Substitutions in a minibinder against YtxJ

The target is the bacillithiol system redox-active protein YtxJ from Gemmatimonadota.

Target sequence: MLRISSEADVDSALSQPLAILYKHSPICPTSGMAYEEMRSLHHLHGDVPVYVVDVVQARPLSRYIAERAGVVHASPQAIILRAGIPAWHASHFDIRAEVIARRLTLLKAETKVQEDSA

Starting binder sequence: SKEKEMYAELVYEGWEEMFKALVPKVKEIVRENPGIDEDDLFNAMLEVLKPQGLKALKNYLGNIFSEKERKKLVSNIISDFKREWKEIIKQ

Predicted starting complex, target first:
Amino acid sequence: MLRISSEADVDSALSQPLAILYKHSPICPTSGMAYEEMRSLHHLHGDVPVYVVDVVQARPLSRYIAERAGVVHASPQAIILRAGIPAWHASHFDIRAEVIARRLTLLKAETKVQEDSA
Amino acid sequence: SKEKEMYAELVYEGWEEMFKALVPKVKEIVRENPGIDEDDLFNAMLEVLKPQGLKALKNYLGNIFSEKERKKLVSNIISDFKREWKEIIKQ
């Protein structure tokens, strides 16, 4: 998983055909559990980059993500981005590797159908 | 100190955000599993989250807060949440 600390890094994530922005809060009780779910997800879908932001150390970057992605801030929070557009997000107890993996599979299938139709 | 006050506020904010997510999660689980008592589930989930939160505070702020200070901070926060929860279930 890729730690990011700059707006340029966020813009890089937004340029990916498929990526996850993960806002990590090291002080939140649910963060350990959410982080392990994100690690498990990345193991299953290693081809999808996971960008990690520490929202305590990088609070301005967390605000920038909310503005650019158009997703109300929460932490811990996972956002699936497809071509820079938020396709799905969840926070706290809803950050589940299994759920995210299913969403990624569906999004990959949609992209292939769209490419085949062009 | 000013630094301790700042971190204590950040900790409270983070736990409060988690509490706001916990309430609807409890209601969702009970809705899907009608045999589960709502109050019992809330308290059980909070008891699981307490040691996870203390571990996170130790790892991240252990140089800022002593063990006694971290336990007191979490105890005060949980006391506030239990009080608020009691008001929610009266409705």

All structures and binding effects described here are computed predictions, not experimental measurements.

Design 1. L10→E + K25→H is predicted to impair binding relative to the starting binder, which remains the parent. On the binder's first helix, E10 forms a salt bridge with target R59, which leucine only grazed. H25 still lies against target F93 but replaces lysine's salt bridge to target D94 with a hydrogen bond. The new charge pair may not compensate for the lost one.

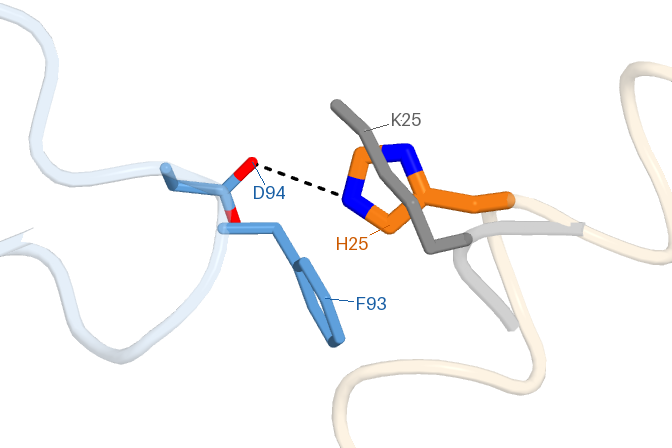
K25→H near target F93 and D94, with the old side chain in gray, the new one in orange and target residues in blue. Dashes in these pictures mark polar contacts in a single prediction; the text goes by what most predictions agree on, which may be fewer bonds.

Design 2. G14→A + M18→W + L57→I is predicted to improve binding greatly, and this design becomes the parent. Midway along the first helix, A14 rests on target I27, whereas glycine only brushed target C28. W18 keeps methionine's contacts with target P29 and F93 and adds T30. Binder W15 gains a hydrogen bond to the target I27 backbone, although binder K25 loses its salt bridge. Position 57, on the second helix, remains marginal. Fuller nonpolar packing against the target loops plausibly explains the gain, but no single substitution can be credited.

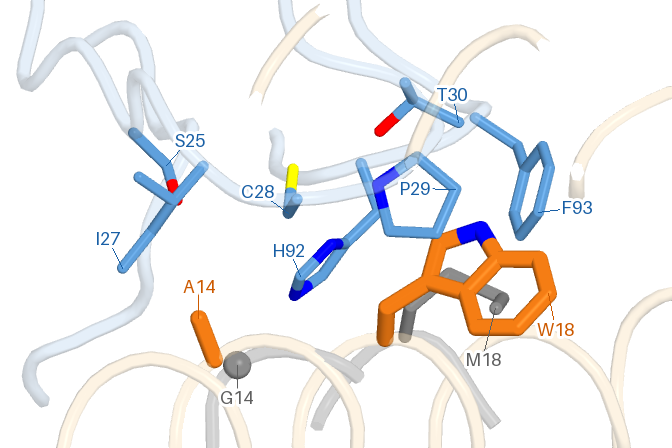
M18→W and G14→A with target S25, I27, C28, P29, T30, H92 and F93.

Design 3. L10→Y + E17→D leaves predicted binding about the same, and the parent is kept. Y10 lies against target R59 as leucine did. The shorter D17 loses glutamate's hydrogen bond to the target S75 side chain, but keeps the one to its backbone and adds one to target H92. Either acid seems to suit this polar site.

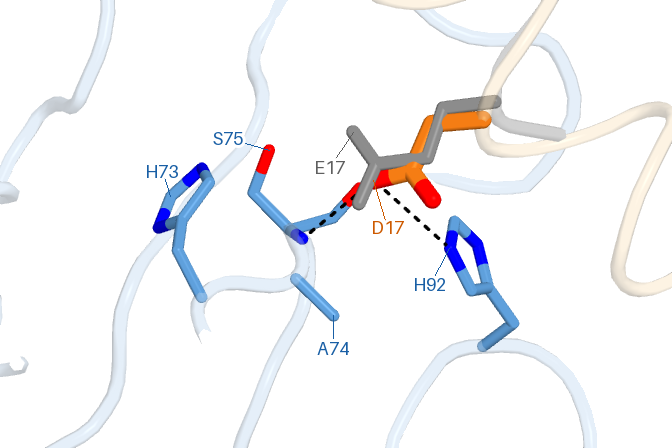
E17→D beside target H73, A74, S75 and H92.

Design 4. With E17→R + I57→V, binding is predicted to be impaired. Binder E17 hydrogen-bonds to target S75 and sits against A74 and H92, whereas arginine only skims the site, probably because it cannot replace a carboxylate as a hydrogen-bond acceptor. Binder residue 57 hardly reaches target I27 in either form.

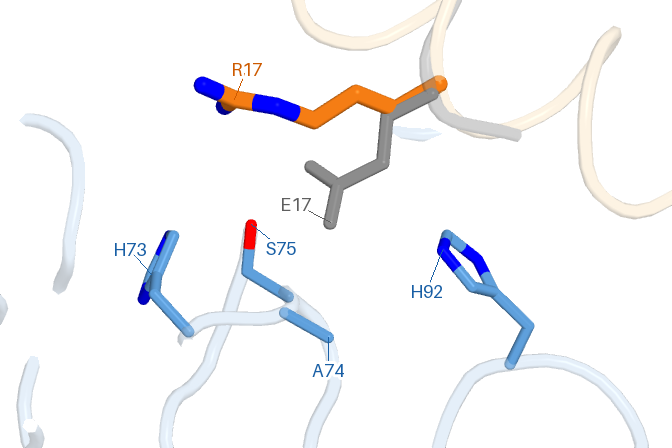
E17→R beside target H73, A74, S75 and H92.

Design 5. W18→N + L22→A + Y60→H is predicted to impair binding severely. N18 hydrogen-bonds to target T30 but no longer reaches target F93, which A22 still touches with a smaller side chain. On the second helix, binder Y60 spans target P26, I27 and V56 and hydrogen-bonds to D54 and Q57; histidine retains only the P26 contact. Reduced burial at both patches is the likely cost.

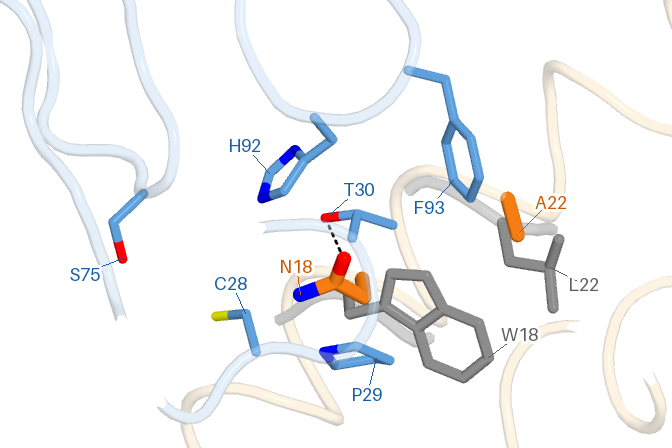
W18→N and L22→A with target C28, P29, T30, S75, H92 and F93.

Design 6. For E13→D + A21→G, predicted binding is essentially unchanged, so neither substitution is kept. D13 gives up the salt bridge to target R59, and G21 loses most of alanine's contact with target H92 and F93. Binder E17 now pairs with R59 and hydrogen-bonds to target H73, which may offset these losses.

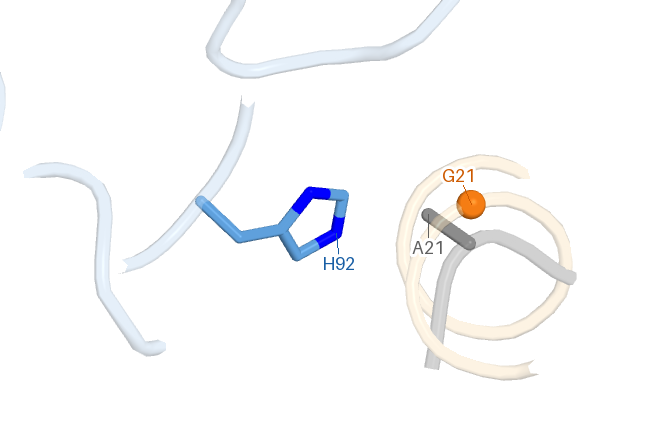
A21→G near target H92, with the old binder laid onto the new pose.

Design 7. W18→Q + A21→Y is predicted to impair binding strongly. Q18 keeps contact with target P29 and hydrogen-bonds to T30, but leaves F93. Y21 retains alanine's partners and adds a hydrogen bond to target D94, while binder W15 loses its bond to the target backbone. The new polar contacts appear a poor exchange for tryptophan's packing, though bulk at position 21 may also contribute.

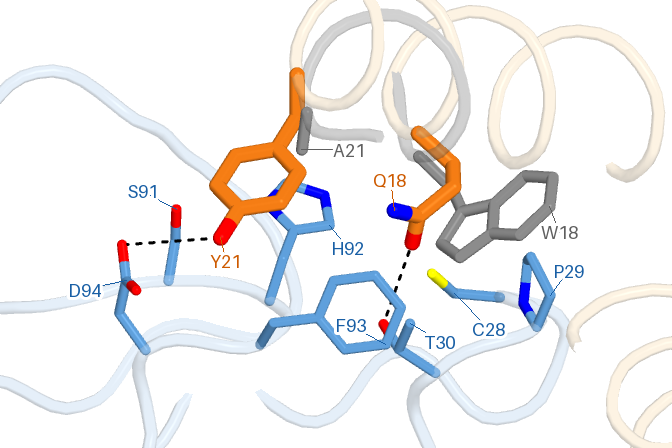
W18→Q and A21→Y with target C28, P29, T30, S91, H92, F93 and D94.

Design 8. V11→I + W15→F brings a large predicted impairment of binding. F15 still rests on target P29 but lacks the indole NH that bonded to the target I27 backbone. I11 makes less contact with I27 than valine did. The missing hydrogen bond is a plausible cause, although this design does not separate the two substitutions.

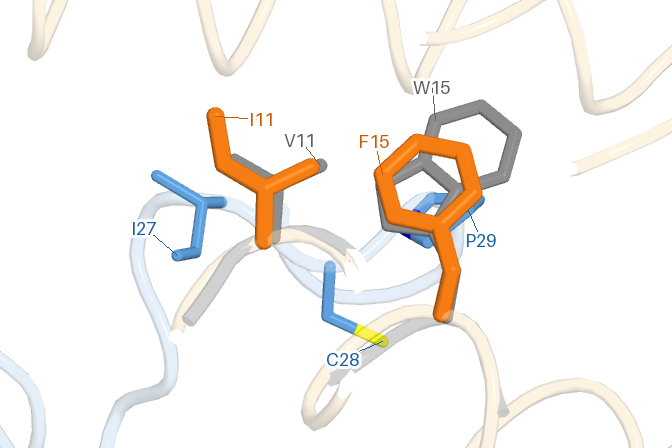
W15→F and V11→I beside target I27, C28 and P29.

Design 9. L10→F + A14→L + Y60→F is predicted to impair binding greatly. The complex cannot be modelled reliably, so only the parent's contacts offer clues. F60 lacks the hydroxyl available for bonding to target D54 and Q57, and leucine may be too large where binder A14 meets target I27. The effect of F10 on the contact with target R59 is unknown.

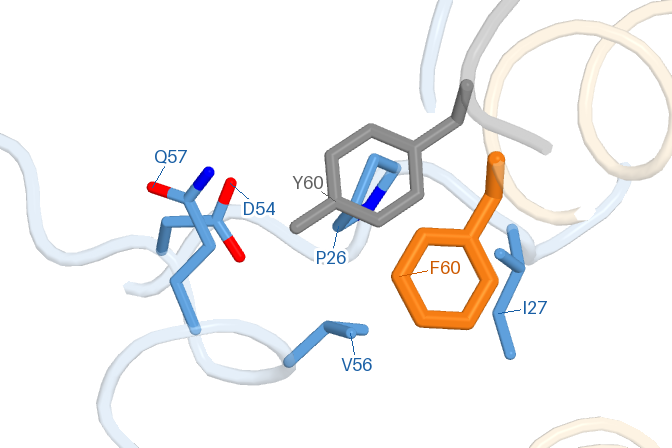
Y60→F with target P26, I27, D54, V56 and Q57.

Design 10. With E13→Q + E17→R + L22→A, binding is predicted to be severely impaired, and the binder's placement is uncertain. In the parent, these positions engage target R59, S75 and F93, respectively. Removing both acids and shortening the leucine probably weakens several attachments along the first helix at once.

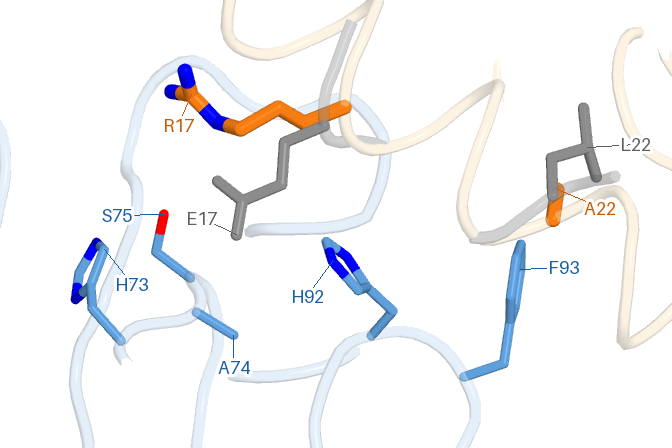
E17→R and L22→A with target H73, A74, S75, H92 and F93.

Design 11. L10→M + A21→W is predicted to impair binding sharply. Binder residue 10 shifts from target R59 to V56. W21 keeps alanine's contacts with target H92 and F93 and hydrogen-bonds to D94, but binder E17 loses both bonds to target S75. The large ring may displace the helix enough to disturb its neighbours.

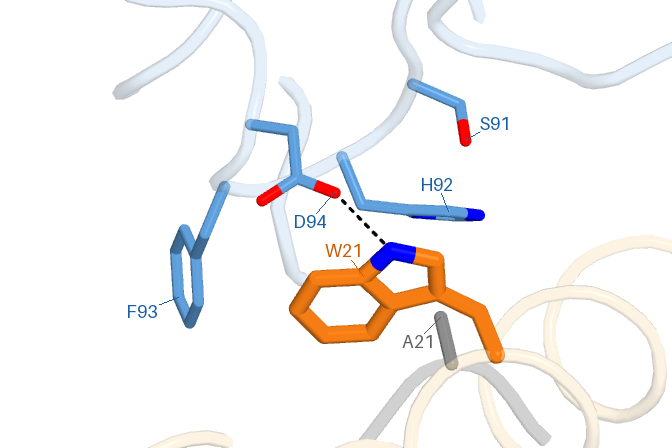
A21→W beside target S91, H92, F93 and D94.

Design 12. For L10→Y + A14→V + A21→K, the prediction is greatly impaired binding. The contacts do not explain this: Y10 adds a hydrogen bond to target R59, V14 reaches target C28 as well as I27, and K21 keeps alanine's partners. Crowding at the two former alanines is one possibility.

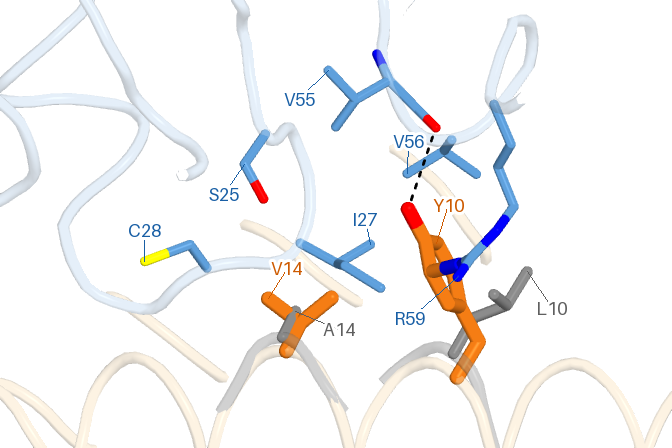
A14→V and L10→Y with target S25, I27, C28, V55, V56 and R59.

Design 13. L22→Q + Y60→V + L61→G is predicted to impair binding heavily, and no dependable arrangement of the complex emerges. In the parent, L22 covers target F93, while Y60 and L61 both meet target I27. The substitutions remove nonpolar surface and the tyrosine's hydrogen-bonding group, and glycine may also loosen the second helix.

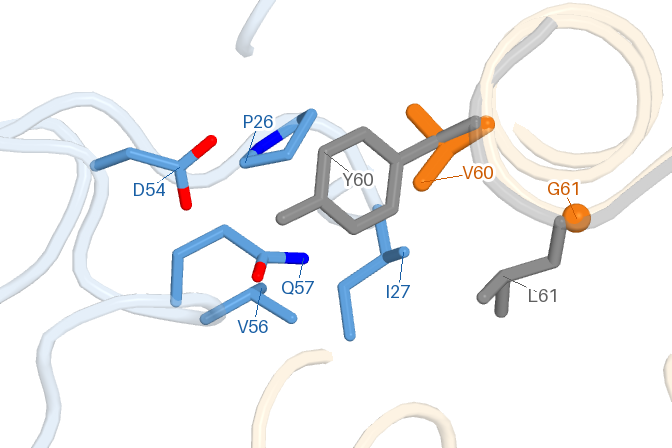
Y60→V and L61→G with target P26, I27, D54, V56 and Q57.

Design 14. L10→Y + L49→G is predicted to improve binding, and both substitutions pass into the new parent. Y10 lies against target R59, offering the arginine a flat ring in place of leucine. On the second helix, G49 gives up leucine's contact with target F93, and binder M45 takes it over. Since Y10 brought no net gain in design 3, this repacking may matter, but neither substitution is tested alone.

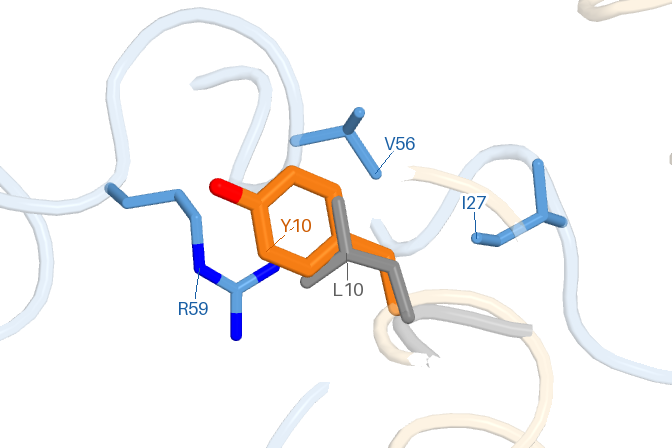
L10→Y beside target I27, V56 and R59.

Design 15. V11→I + A44→R has little effect on predicted binding and is not carried forward. I11 sits against target I27 as valine did, and binder position 44 makes no lasting target contact in either form. This tolerance of isoleucine points to W15→F as the likelier problem in design 8, albeit in a different parent.

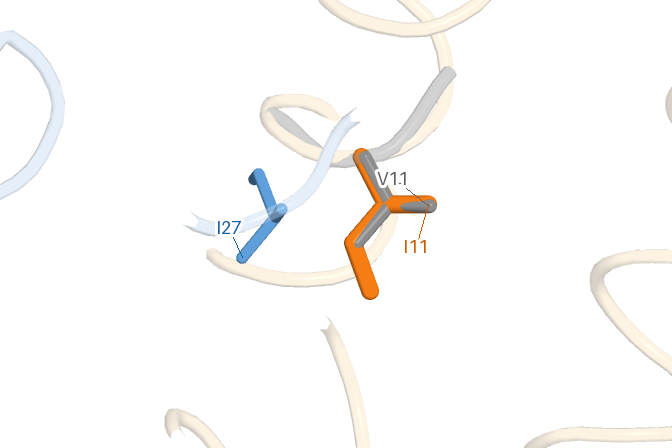
V11→I beside target I27.

Design 16. Y10→L + V11→I + W18→F is predicted to impair binding greatly. The contacts show no clear reason: L10 and I11 still meet target R59 and I27, and F18 touches target T30 as well as P29 and F93. Phenylalanine may fill the site less completely than tryptophan, and reverting position 10 may add to the loss.

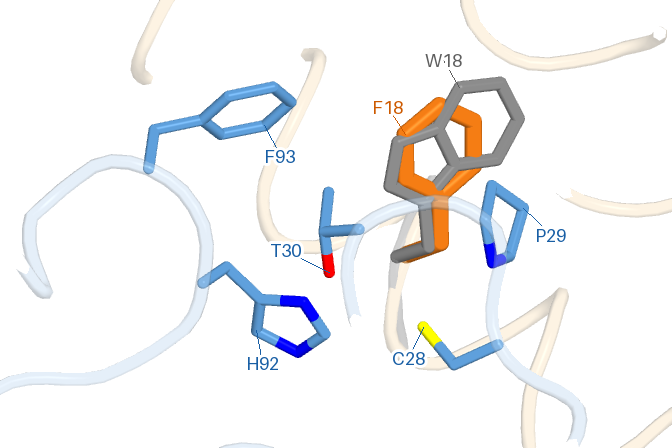
W18→F with target C28, P29, T30, H92 and F93.

Design 17. With V11→I + V30→A + E47→K, predicted binding stays about level, and the parent is retained. I11 preserves the contact with target I27. Binder positions 30 and 47 do not steadily engage the target before or after, which is consistent with the lack of effect.

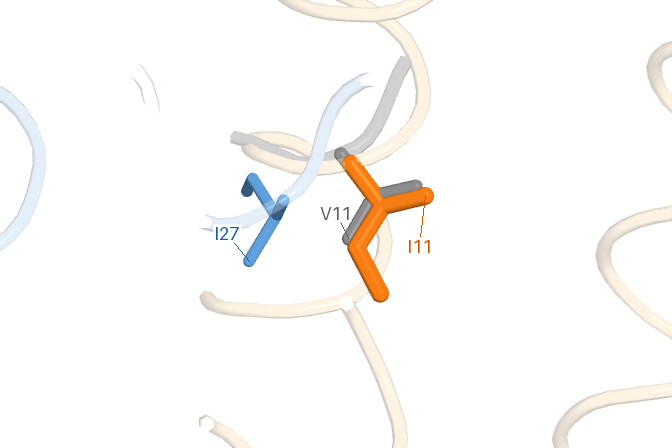
V11→I shown with target I27.

The best binder overall is design 14, which carries L10→Y + G14→A + M18→W + L49→G + L57→I. It is predicted to bind far better than the starting binder, and its interface is modelled with confidence.

Final binder sequence: SKEKEMYAEYVYEAWEEWFKALVPKVKEIVRENPGIDEDDLFNAMLEVGKPQGLKAIKNYLGNIFSEKERKKLVSNIISDFKREWKEIIKQ

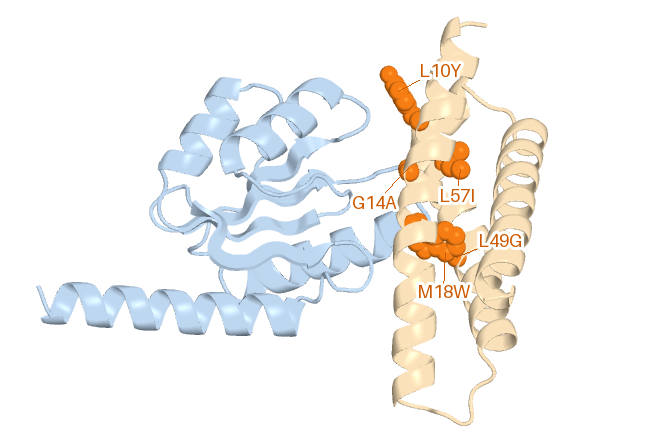
The final complex, with the target in pale blue, the binder in pale orange and side chains that differ from the start as orange spheres.

The predictions favor a binder that covers target I27, P29 and F93 with nonpolar side chains and places hydrogen bonds around them. Three binder aromatics appear central: W18 bridges target P29 and F93, W15 bonds to the target I27 backbone, and Y60 covers target P26, I27 and V56 while bonding to D54 and Q57. Binder V11, A14, A56, I57 and L61 surround target I27, while binder A21, L22, K25 and M45 meet target F93. An acid suits binder position 17, facing target S75, and the best design sets Y10 and E13 against target R59.

Because substitutions were made in groups, the preferences at single positions are inferences. The predictions favor small residues at binder positions 14 and 21 and accept valine or isoleucine at 11. They disfavor arginine at 17, a smaller or polar residue at 22, and replacement of W15, W18 or Y60, even when the change adds a new hydrogen bond.